Researcher: The target is a hemerythrin-like domain-containing protein from Betaproteobacteria: MNMEWQEKYKIGNADIDASQKALFELSSQIASSDDWMTLRPMIVSLFKHMQTQFELEEALMAQVNFPGAQAHAQDHQNLLARLRDRSMDVGKGHMNKKAIVGVTTDWAHRHVVNQDAELAHYLAAWA

The starting antibody Fv, numbered sequentially along each chain, is: VH: QVQLVQSGAEVKKPGSSVKVSCKASGGTFSYFLIHWVRQAPGQGLEWIGRIAPFRGKTNYNQKFKGRATITADKSTSTAYMELSSLRSEDTAVYYCARGTPASFLGFGYWGQGTLVTVSS VL: QIQLTQSPSSLSASVGDRVTITCSASSSVRLIYWYQQKPGKAPKAWIYYTNRLQSGVPSRFSGSGSGTDYTLTISSLQPEDFATYYCQQNLGNLVTFGGGTKVEIK

The predicted pose of the binder on its target:
């Protein structure tokens, strides 16, 4: 799957946009790597990065009174739960790269396209 | 439950103006976008513009820029659309519409519509 | 300005038929919404986020697509489905609708 960052994915917050681009890049690196020793630290980093980025997005949504914040945060929780299980497996010595890439693909091609676009539109109207 | 209640039907002469109201009840007004959409008889949906009541920021379909004015009164939870220099082709049902928390940019709530007839 | 072209503009179909309506954008879009409208009534939200059904919409409806090409599909047409369907997009703080597709009884 193509994990290429596109400028149209920006929501208009510089810190979040930079973090989101970095998350696309990390996701692409994981998808293209087959080496266990390389993948293990990247997958741990992926979970922490996604968690931190979602916390930043949710803080912003609260700050600006985004009416879609609850539905948006619920989708974050679903993505993190799926990824947490796969990250815990890696800590126990089990790698399910296909499932991990499945989560990042769903995030990139569904969550970013749908939920983040609505937040971007709101931020533009709020400013 | 969210309801959008519009003002009643109007008959206007060419060259005049019309102002349609849309009163929202049953929910938060200021942080949702309020859109205006019209439909001429036998025709499709045509977006006029929208307002973000919190900041008063508007965006218009270029076709209506200069003739349409969208405003909001947060204290009464009411949006307004005024169309000036009316022509016979402005005869249409005018709708207001709003998103939902689950689908902010979708038009989940619609007013009942206001028929505006422009005839000499 | 993004234009949405719906095809066909009208169609005649029988109860039980599979119906597919297309919505083509003049350039890539992100969010496509679908509406059902019956004569004399305001439109109803039907599908959001390209493929998510609004509450109360029967499961025989589905949406799909990406980029410039989107579809609404009815797997087995029912009498209450005869209506006009519109697609909508909102990229760049501007809203456009497709021209509509009228689904009529054959």
């Amino acid at each position: 799957m193509n994990m290429e960052w596109q400028e149209k994915y920006k929501i208009g917050n510089a810190d979040i946009d930079a973090s989101q681009k970095a998350l696309f890049e990390l996701s692409s690196q994981i998808a293209s790597s087959d080496d266990w020793m390389t993948l293990r630290p990247m997958i741990v980093s992926l979970f922490k990065h996604m968690q931190t980025q979602f916390e930043l997005e949710e803080a912003l949504m609260a700050q600006v009174n985004f009416p879609g914040a609850q539905a948006h945060a619920q989708d974050h929780q679903n993505l993190l739960a799926r990824l947490r299980d796969r990250s815990m497996d890696v800590g126990k010595g089990h790698m399910n790269k296909k499932a991990i890439v499945g989560v990042t693909t769903d995030w990139a091609h569904r969550h970013v396209v749908n939920q983040d676009a609505e937040l971007a539109h709101y931020l533009a109207a709020w400013a | 439950q969210v309801q959008l209640v519009q003002s009643g039907a109007e008959v206007k002469k060419p060259g005049s103006s019309v102002k349609v109201s849309c009163k929202a009840s049953g929910g938060t007004f200021s942080y949702f976008l309020i859109h205006w959409v019209r439909q001429a008889p036998g025709q499709g949906l045509e977006w006029i513009g929208r307002i973000a009541p919190f900041r008063g920021k508007t965006n218009y379909n270029q076709k209506f820029k200069g003739r349409a004015t969208i405003t909001a009164d947060k204290s009464t939870s009411t949006a307004y659309m005024e169309l000036s220099s009316l022509r016979s082709e402005d005869t249409a049902v005018y709708y207001c519409a709003r998103g939902t928390p689950a689908s902010f940019l979708g038009f989940g709530y619609w007013g009942q519509g206001t028929l505006v007839t422009v005839s000499s | 300005q993004i234009q949405l072209t719906q095809s066909p503009s009208s169609l005649s179909a029988s109860v039980g038929d599979r119906v597919t309506i297309t919505c083509s954008a003049s350039s890539s879009v992100r969010l496509i919404y679908w509406y059902q409208q019956k004569p004399g009534k305001a439109p109803k939200a039907w599908i959001y986020y390209t493929n998510r059904l609004q509450s109360g919409v029967p499961s025989r409806f589905s949406g799909s697509g990406s980029g410039t090409d989107y579809t609404l599909t009815i797997s087995s047409l029912q009498p209450e489905d005869f209506a006009t369907y519109y697609c909508q997009q909102n990229l760049g703080n501007l809203v456009t609708f497709g021209g509509g597709t009228k689904v009529e009884i054959k």

Modeller: Every structure and every effect on binding here comes from a computed prediction of the interface, not from a measurement.

Researcher: In the first round, how does heavy-chain R55F alter the interaction with the target?

Modeller: The predicted interaction is greatly diminished. In CDR-H2, the arginine lies against the target's W126 and hydrogen-bonds to its backbone. The variant cannot be placed on the target reliably, so its contacts are unknown. A phenylalanine side chain cannot donate that hydrogen bond, which may explain the loss.

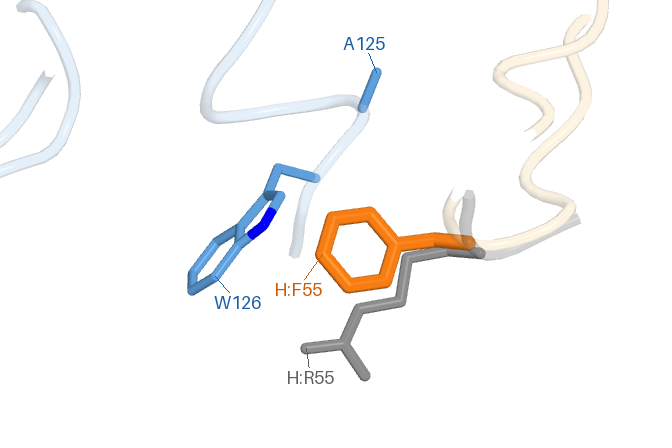
Heavy-chain R55F laid onto the earlier pose, with the old side chain in gray, the new one in orange and target A125 and W126 in blue. These views use one predicted model apiece and draw its polar contacts as dashes; the text goes by what most predictions agree on, which may be fewer bonds.

Researcher: Is pairing heavy-chain P101Y with F104Q likely to hurt or help?

Modeller: It likely hurts a great deal, and no dependable pose emerges. Both positions are in CDR-H3. P101 only grazes the target's P67, G68 and A71, whereas F104 nestles against its F66, P67, E118 and Y122. Polar glutamine seems a poor substitute for a ring on that largely nonpolar patch, though the bulky tyrosine could share the blame.

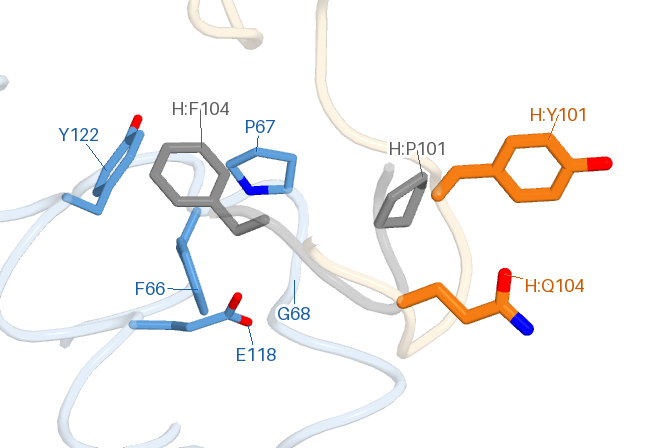
Heavy-chain F104Q and P101Y laid onto the earlier pose, with target F66, P67, G68, E118 and Y122.

Researcher: What's the binding verdict on heavy-chain F32L?

Modeller: Unfavorable: much weaker predicted binding. This CDR-H1 phenylalanine rests on the target's P67, and the leucine variant has no trustworthy placement. Proline stacks well against aromatic faces, so hydrophobicity without a ring may not be enough here.

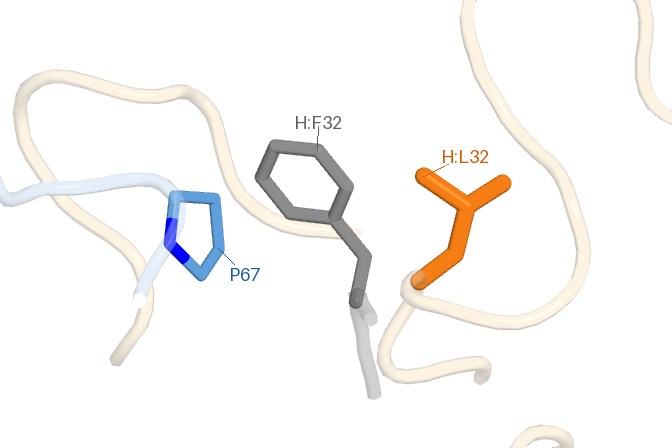
Heavy-chain F32L laid onto the earlier pose, beside target P67.

Researcher: With light-chain S28T and Y49A, does the design gain or lose affinity?

Modeller: It is predicted to lose a lot, and its pose becomes uncertain. S28 in CDR-L1 merely brushes the target's K8. Y49 in CDR-L2 covers the target's N114, Q115 and E118 and hydrogen-bonds to that glutamate. Alanine has neither the ring nor the hydroxyl, making it the likelier cause, but this round does not separate the swaps.

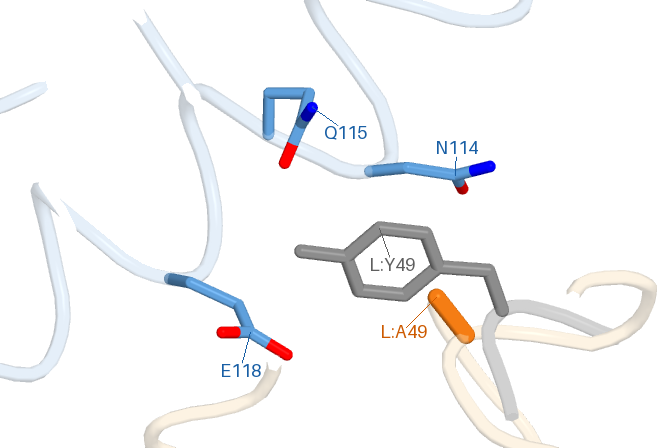
Light-chain Y49A with target N114, Q115 and E118.

Researcher: Up, down or flat: binding after heavy-chain P101E?

Modeller: Up, in the prediction, so the swap is carried forward. Glutamate skims the target's P67, G68 and A71 just as proline does, so the contacts do not explain the gain. Removing proline's backbone constraint might let CDR-H3 settle more comfortably.

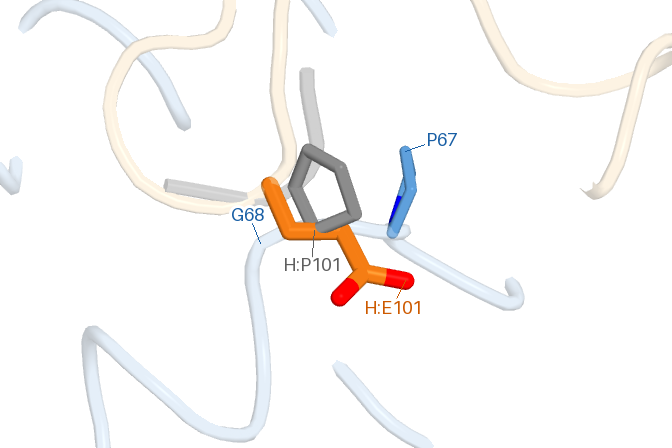
Heavy-chain P101E with target P67 and G68.

Researcher: How do heavy-chain E101L and S103H together alter that design's interaction?

Modeller: The modelled interaction is sharply diminished. E101 has only glancing contacts, and S103 scarcely reaches the target's E118. With no reliable pose for the variant, the cause is unclear. Histidine may crowd a spot suited to a small residue, or leucine may be uncomfortable where glutamate sits.

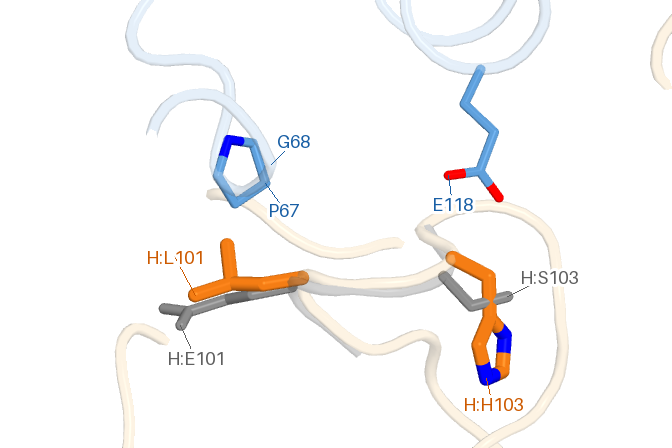
Heavy-chain E101L and S103H laid onto the earlier pose, with target P67, G68 and E118.

Researcher: With heavy-chain E101 in place, is R55F in the same chain likely to help or hurt?

Modeller: It likely hurts badly again. The arginine still lies on the target's W126 and bonds to its backbone, and the variant again finds no convincing placement. The same result in two backgrounds suggests that a ring cannot stand in for this long hydrogen-bond donor.

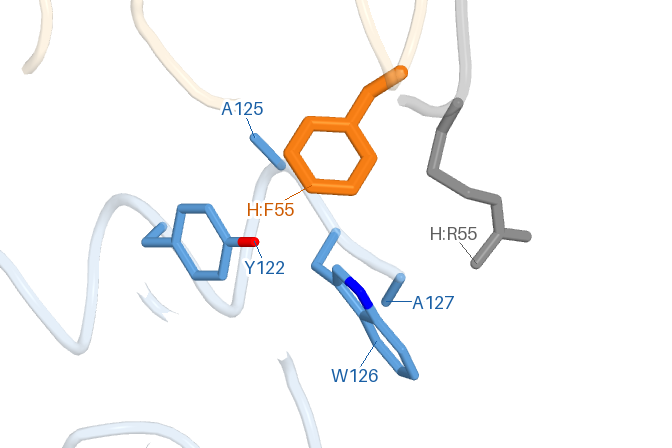
Heavy-chain R55F with target Y122, A125, W126 and A127.

Researcher: What's the verdict on light-chain L31T with L91E?

Modeller: Favorable: stronger predicted binding, and both swaps join the best design so far. In CDR-L1, leucine's packing against the target's V113 and N114 gives way to a hydrogen bond from threonine to N114. In CDR-L3, L91 brushes the target's H121, while E91 makes no lasting contact.

Elsewhere, heavy-chain E101 settles against the target's P67, and light-chain R30 loses its backbone bond to target V112 and its packing on target A117. A small polar residue plausibly suits the neighboring asparagine, but neither swap can take the credit alone.

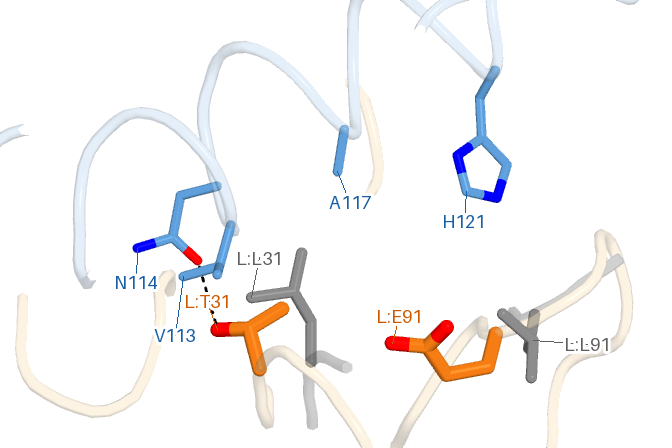
Light-chain L31T and L91E with target V113, N114, A117 and H121.

Researcher: Does heavy-chain F104M gain or lose affinity against the best design so far?

Modeller: It loses a great deal of predicted affinity. Methionine still meets the target's F66, P67 and Y122, and its backbone still bonds to target E118, but the packing against E118 is gone. Heavy-chain Y31 and E101 also come away from target Y122 and P67, respectively, and light-chain N90 loses a backbone bond to target H121. New packing elsewhere, on the target's A125 and H121, does not compensate. A flat, rigid ring probably fills this site better than a flexible chain.

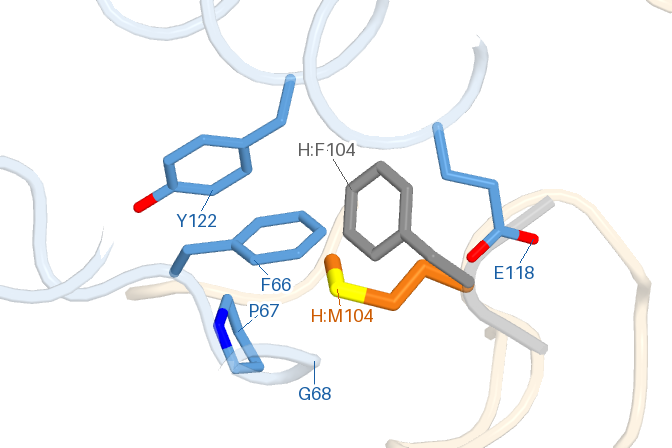
Heavy-chain F104M with target F66, P67, G68, E118 and Y122.

Researcher: Up, down or flat after light-chain T31Q?

Modeller: Roughly flat, as computed, so T31 stays. Glutamine gives up the hydrogen bond to the target's N114 and only skims that residue and V113. Heavy-chain Y31 also loses its packing on target W126. Since so little follows, the threonine's hydrogen bond appears dispensable.

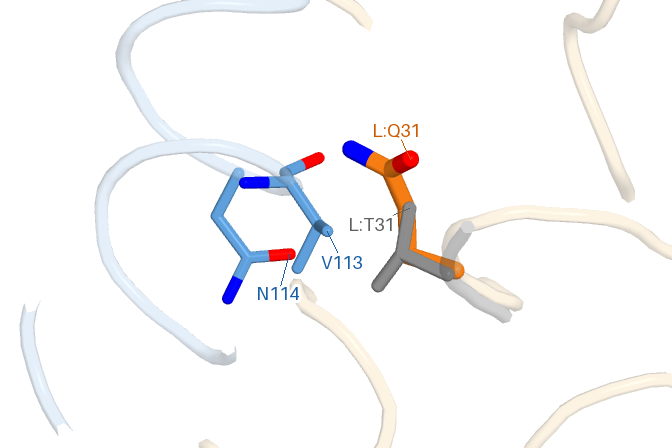
Light-chain T31Q with target V113 and N114.

Researcher: How do light-chain G92D and N93D alter the interaction?

Modeller: The predicted interaction is enhanced, and both CDR-L3 swaps are kept. Position 92 has no stable contact before or after. N93 by now only grazes the target's H121, whereas D93 lies against it and forms a hydrogen bond. Heavy-chain Y31 meanwhile loses its packing on target W126. A carboxylate is a good partner for histidine, which could explain the gain, although D92 may contribute by shaping the loop.

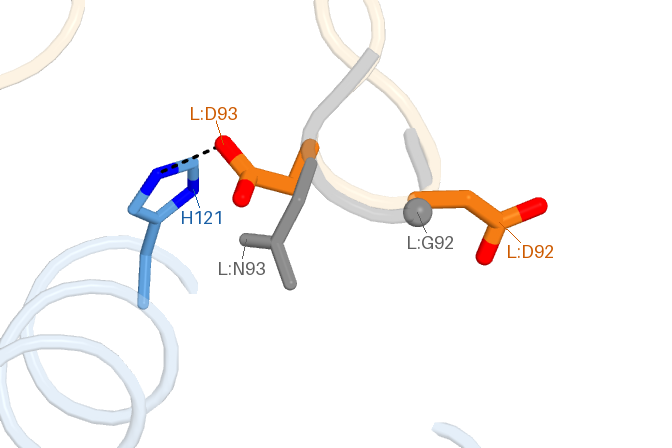
Light-chain N93D and G92D with target H121.

Researcher: Is heavy-chain A102S with light-chain L94I likely to hurt or help?

Modeller: Neither; the interaction is expected to stay about the same, and the pair is not kept. Alanine and serine at heavy-chain 102 both just reach the target's A71 and E118. Light-chain 94 makes no consistent contact with either side chain. These conservative swaps seem to lie too far to the edge to matter.

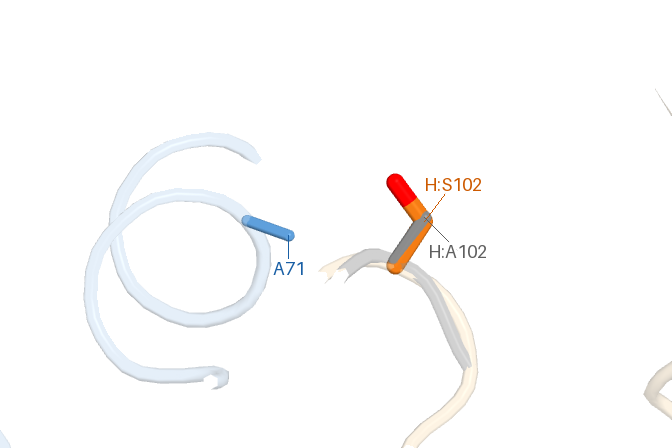
Heavy-chain A102S with target A71.

Researcher: What's the verdict on heavy-chain L105R?

Modeller: Unfavorable: far weaker modelled binding. This CDR-H3 leucine sits against the target's E118 and H121, and its backbone bonds to E118. Arginine keeps all that, reaches target A117 and adds a salt bridge to E118. Heavy-chain Y31 gains packing on target W126, while light-chain Y49 loses it on target Q115.

Those contacts do not account for so large a drop. Perhaps confining a large charged group costs more than the salt bridge returns.

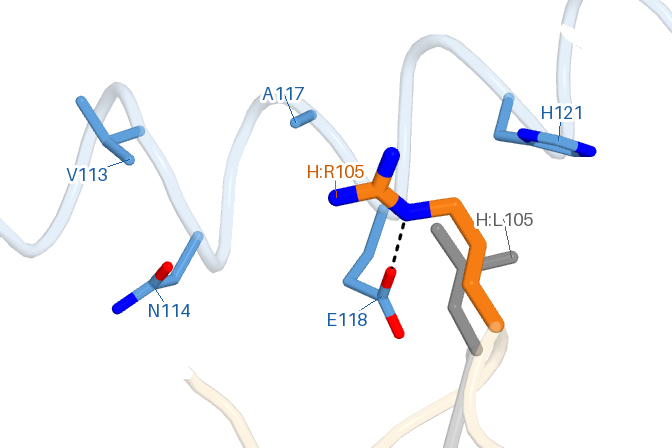
Heavy-chain L105R with target V113, N114, A117, E118 and H121.

Researcher: Does heavy-chain S103R gain or lose affinity?

Modeller: It is predicted to lose heavily. Serine lightly touches the target's E118; with arginine the pose shifts, and the side chain brushes target A14 instead. Light-chain Y49 and D93 lose their packing on target Q115 and H121, respectively. The long side chain may not fit the original arrangement.

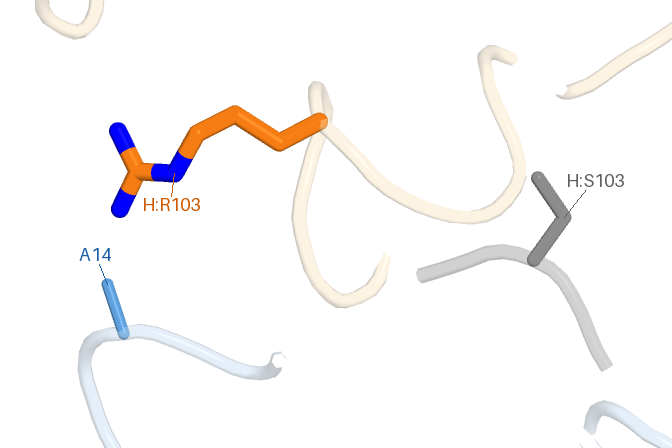
Heavy-chain S103R, with the old binder laid onto the new pose, beside target A14.

Researcher: Up, down or flat after heavy-chain F104Y with light-chain D93G?

Modeller: About flat in the prediction, so the best design so far stands. Tyrosine preserves phenylalanine's packing on the target's F66, P67, E118 and Y122, along with the backbone bond to E118. Glycine loses the hydrogen bond to target H121 and hardly touches it. Either that bond matters little or the tyrosine offsets its loss, which is a reason not to credit D93 alone for the earlier gain.

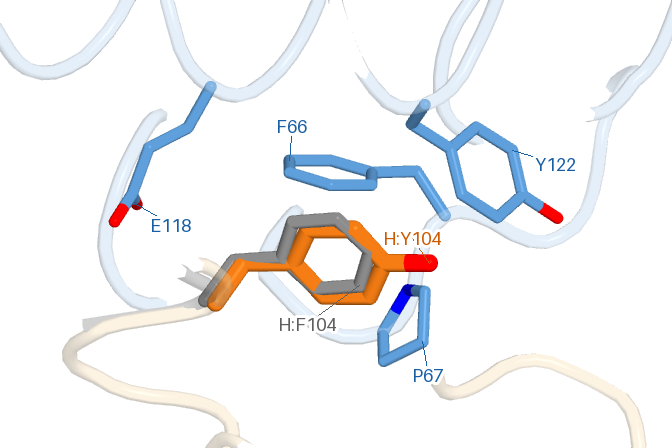
Heavy-chain F104Y with target F66, P67, E118 and Y122.

Researcher: How do heavy-chain F104V and light-chain Y49N alter the interaction?

Modeller: The computed interaction is diminished. Valine keeps contact with the target's F66, P67 and E118 but falls short of Y122. Asparagine touches only target N114, giving up Q115 and both the packing and the hydrogen bond at E118. Heavy-chain Y31 also slips off target P67 and Y122, and light-chain R30 stops packing against target K8. Both swaps replace a ring with something shorter, so lost reach is a plausible cause, though their shares are unknown.

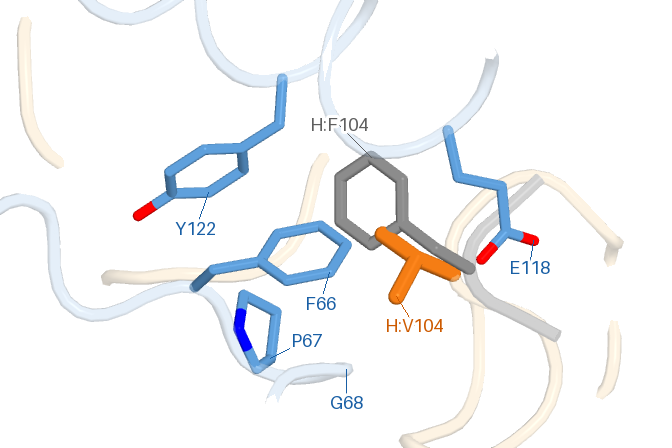
Heavy-chain F104V with target F66, P67, G68, E118 and Y122.

Researcher: Is heavy-chain S103D with L105V likely to help or hurt?

Modeller: It likely hurts severely. Where serine just brushes the target's E118, aspartate sets one negative charge beside another. Valine still lies against target E118 and H121 but lacks leucine's backbone bond to E118. The pose shifts, and light-chain D93 loses its packing on H121. Repulsion and the missing bond may both contribute.

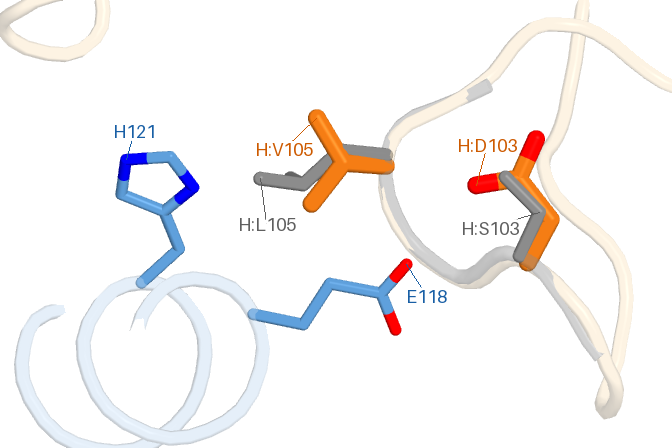
Heavy-chain L105V and S103D with target E118 and H121.

Researcher: Which design comes out best overall?

Modeller: The one carrying heavy-chain P101E and light-chain L31T, L91E, G92D and N93D. It is predicted to bind far better than the start, with a confidently modelled interface. Its sequence is: VH: QVQLVQSGAEVKKPGSSVKVSCKASGGTFSYFLIHWVRQAPGQGLEWIGRIAPFRGKTNYNQKFKGRATITADKSTSTAYMELSSLRSEDTAVYYCARGTEASFLGFGYWGQGTLVTVSS VL: QIQLTQSPSSLSASVGDRVTITCSASSSVRTIYWYQQKPGKAPKAWIYYTNRLQSGVPSRFSGSGSGTDYTLTISSLQPEDFATYYCQQNEDDLVTFGGGTKVEIK

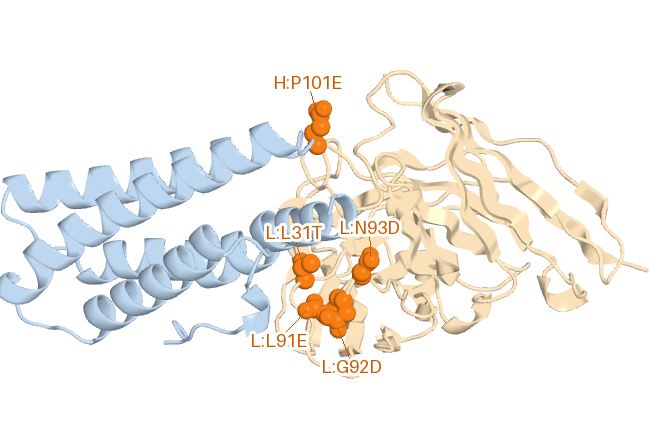
The whole final complex, with the target in pale blue, the binder in pale orange and the side chains that differ from the start as orange spheres.

Researcher: What does this target want from a binder?

Modeller: The predictions favor aromatic rings over the target's F66, P67 and Y122: phenylalanine, or apparently tyrosine, at heavy-chain 104, supported by heavy-chain F32 and Y31. They favor uncharged partners around the target's E118, with hydrogen bonds from the backbone of heavy-chain F104 and L105 and from light-chain Y33 and Y49. At the target's W126, they prefer heavy-chain R55, which both packs and donates a hydrogen bond.

The predicted gains come from polar or acidic residues around that core: glutamate at heavy-chain 101, light-chain T31 together with E91, and light-chain D92 together with D93. Glutamine serves about as well at light-chain 31.

The predictions argue against removing the rings at heavy-chain 32 and 104, against phenylalanine at heavy-chain 55, and against arginine at heavy-chain 103 or 105, even when it makes a salt bridge. On the evidence of paired swaps only, they also disfavor shrinking light-chain Y49 and replacing the small, neutral heavy-chain S103 with histidine or aspartate beside the target's E118.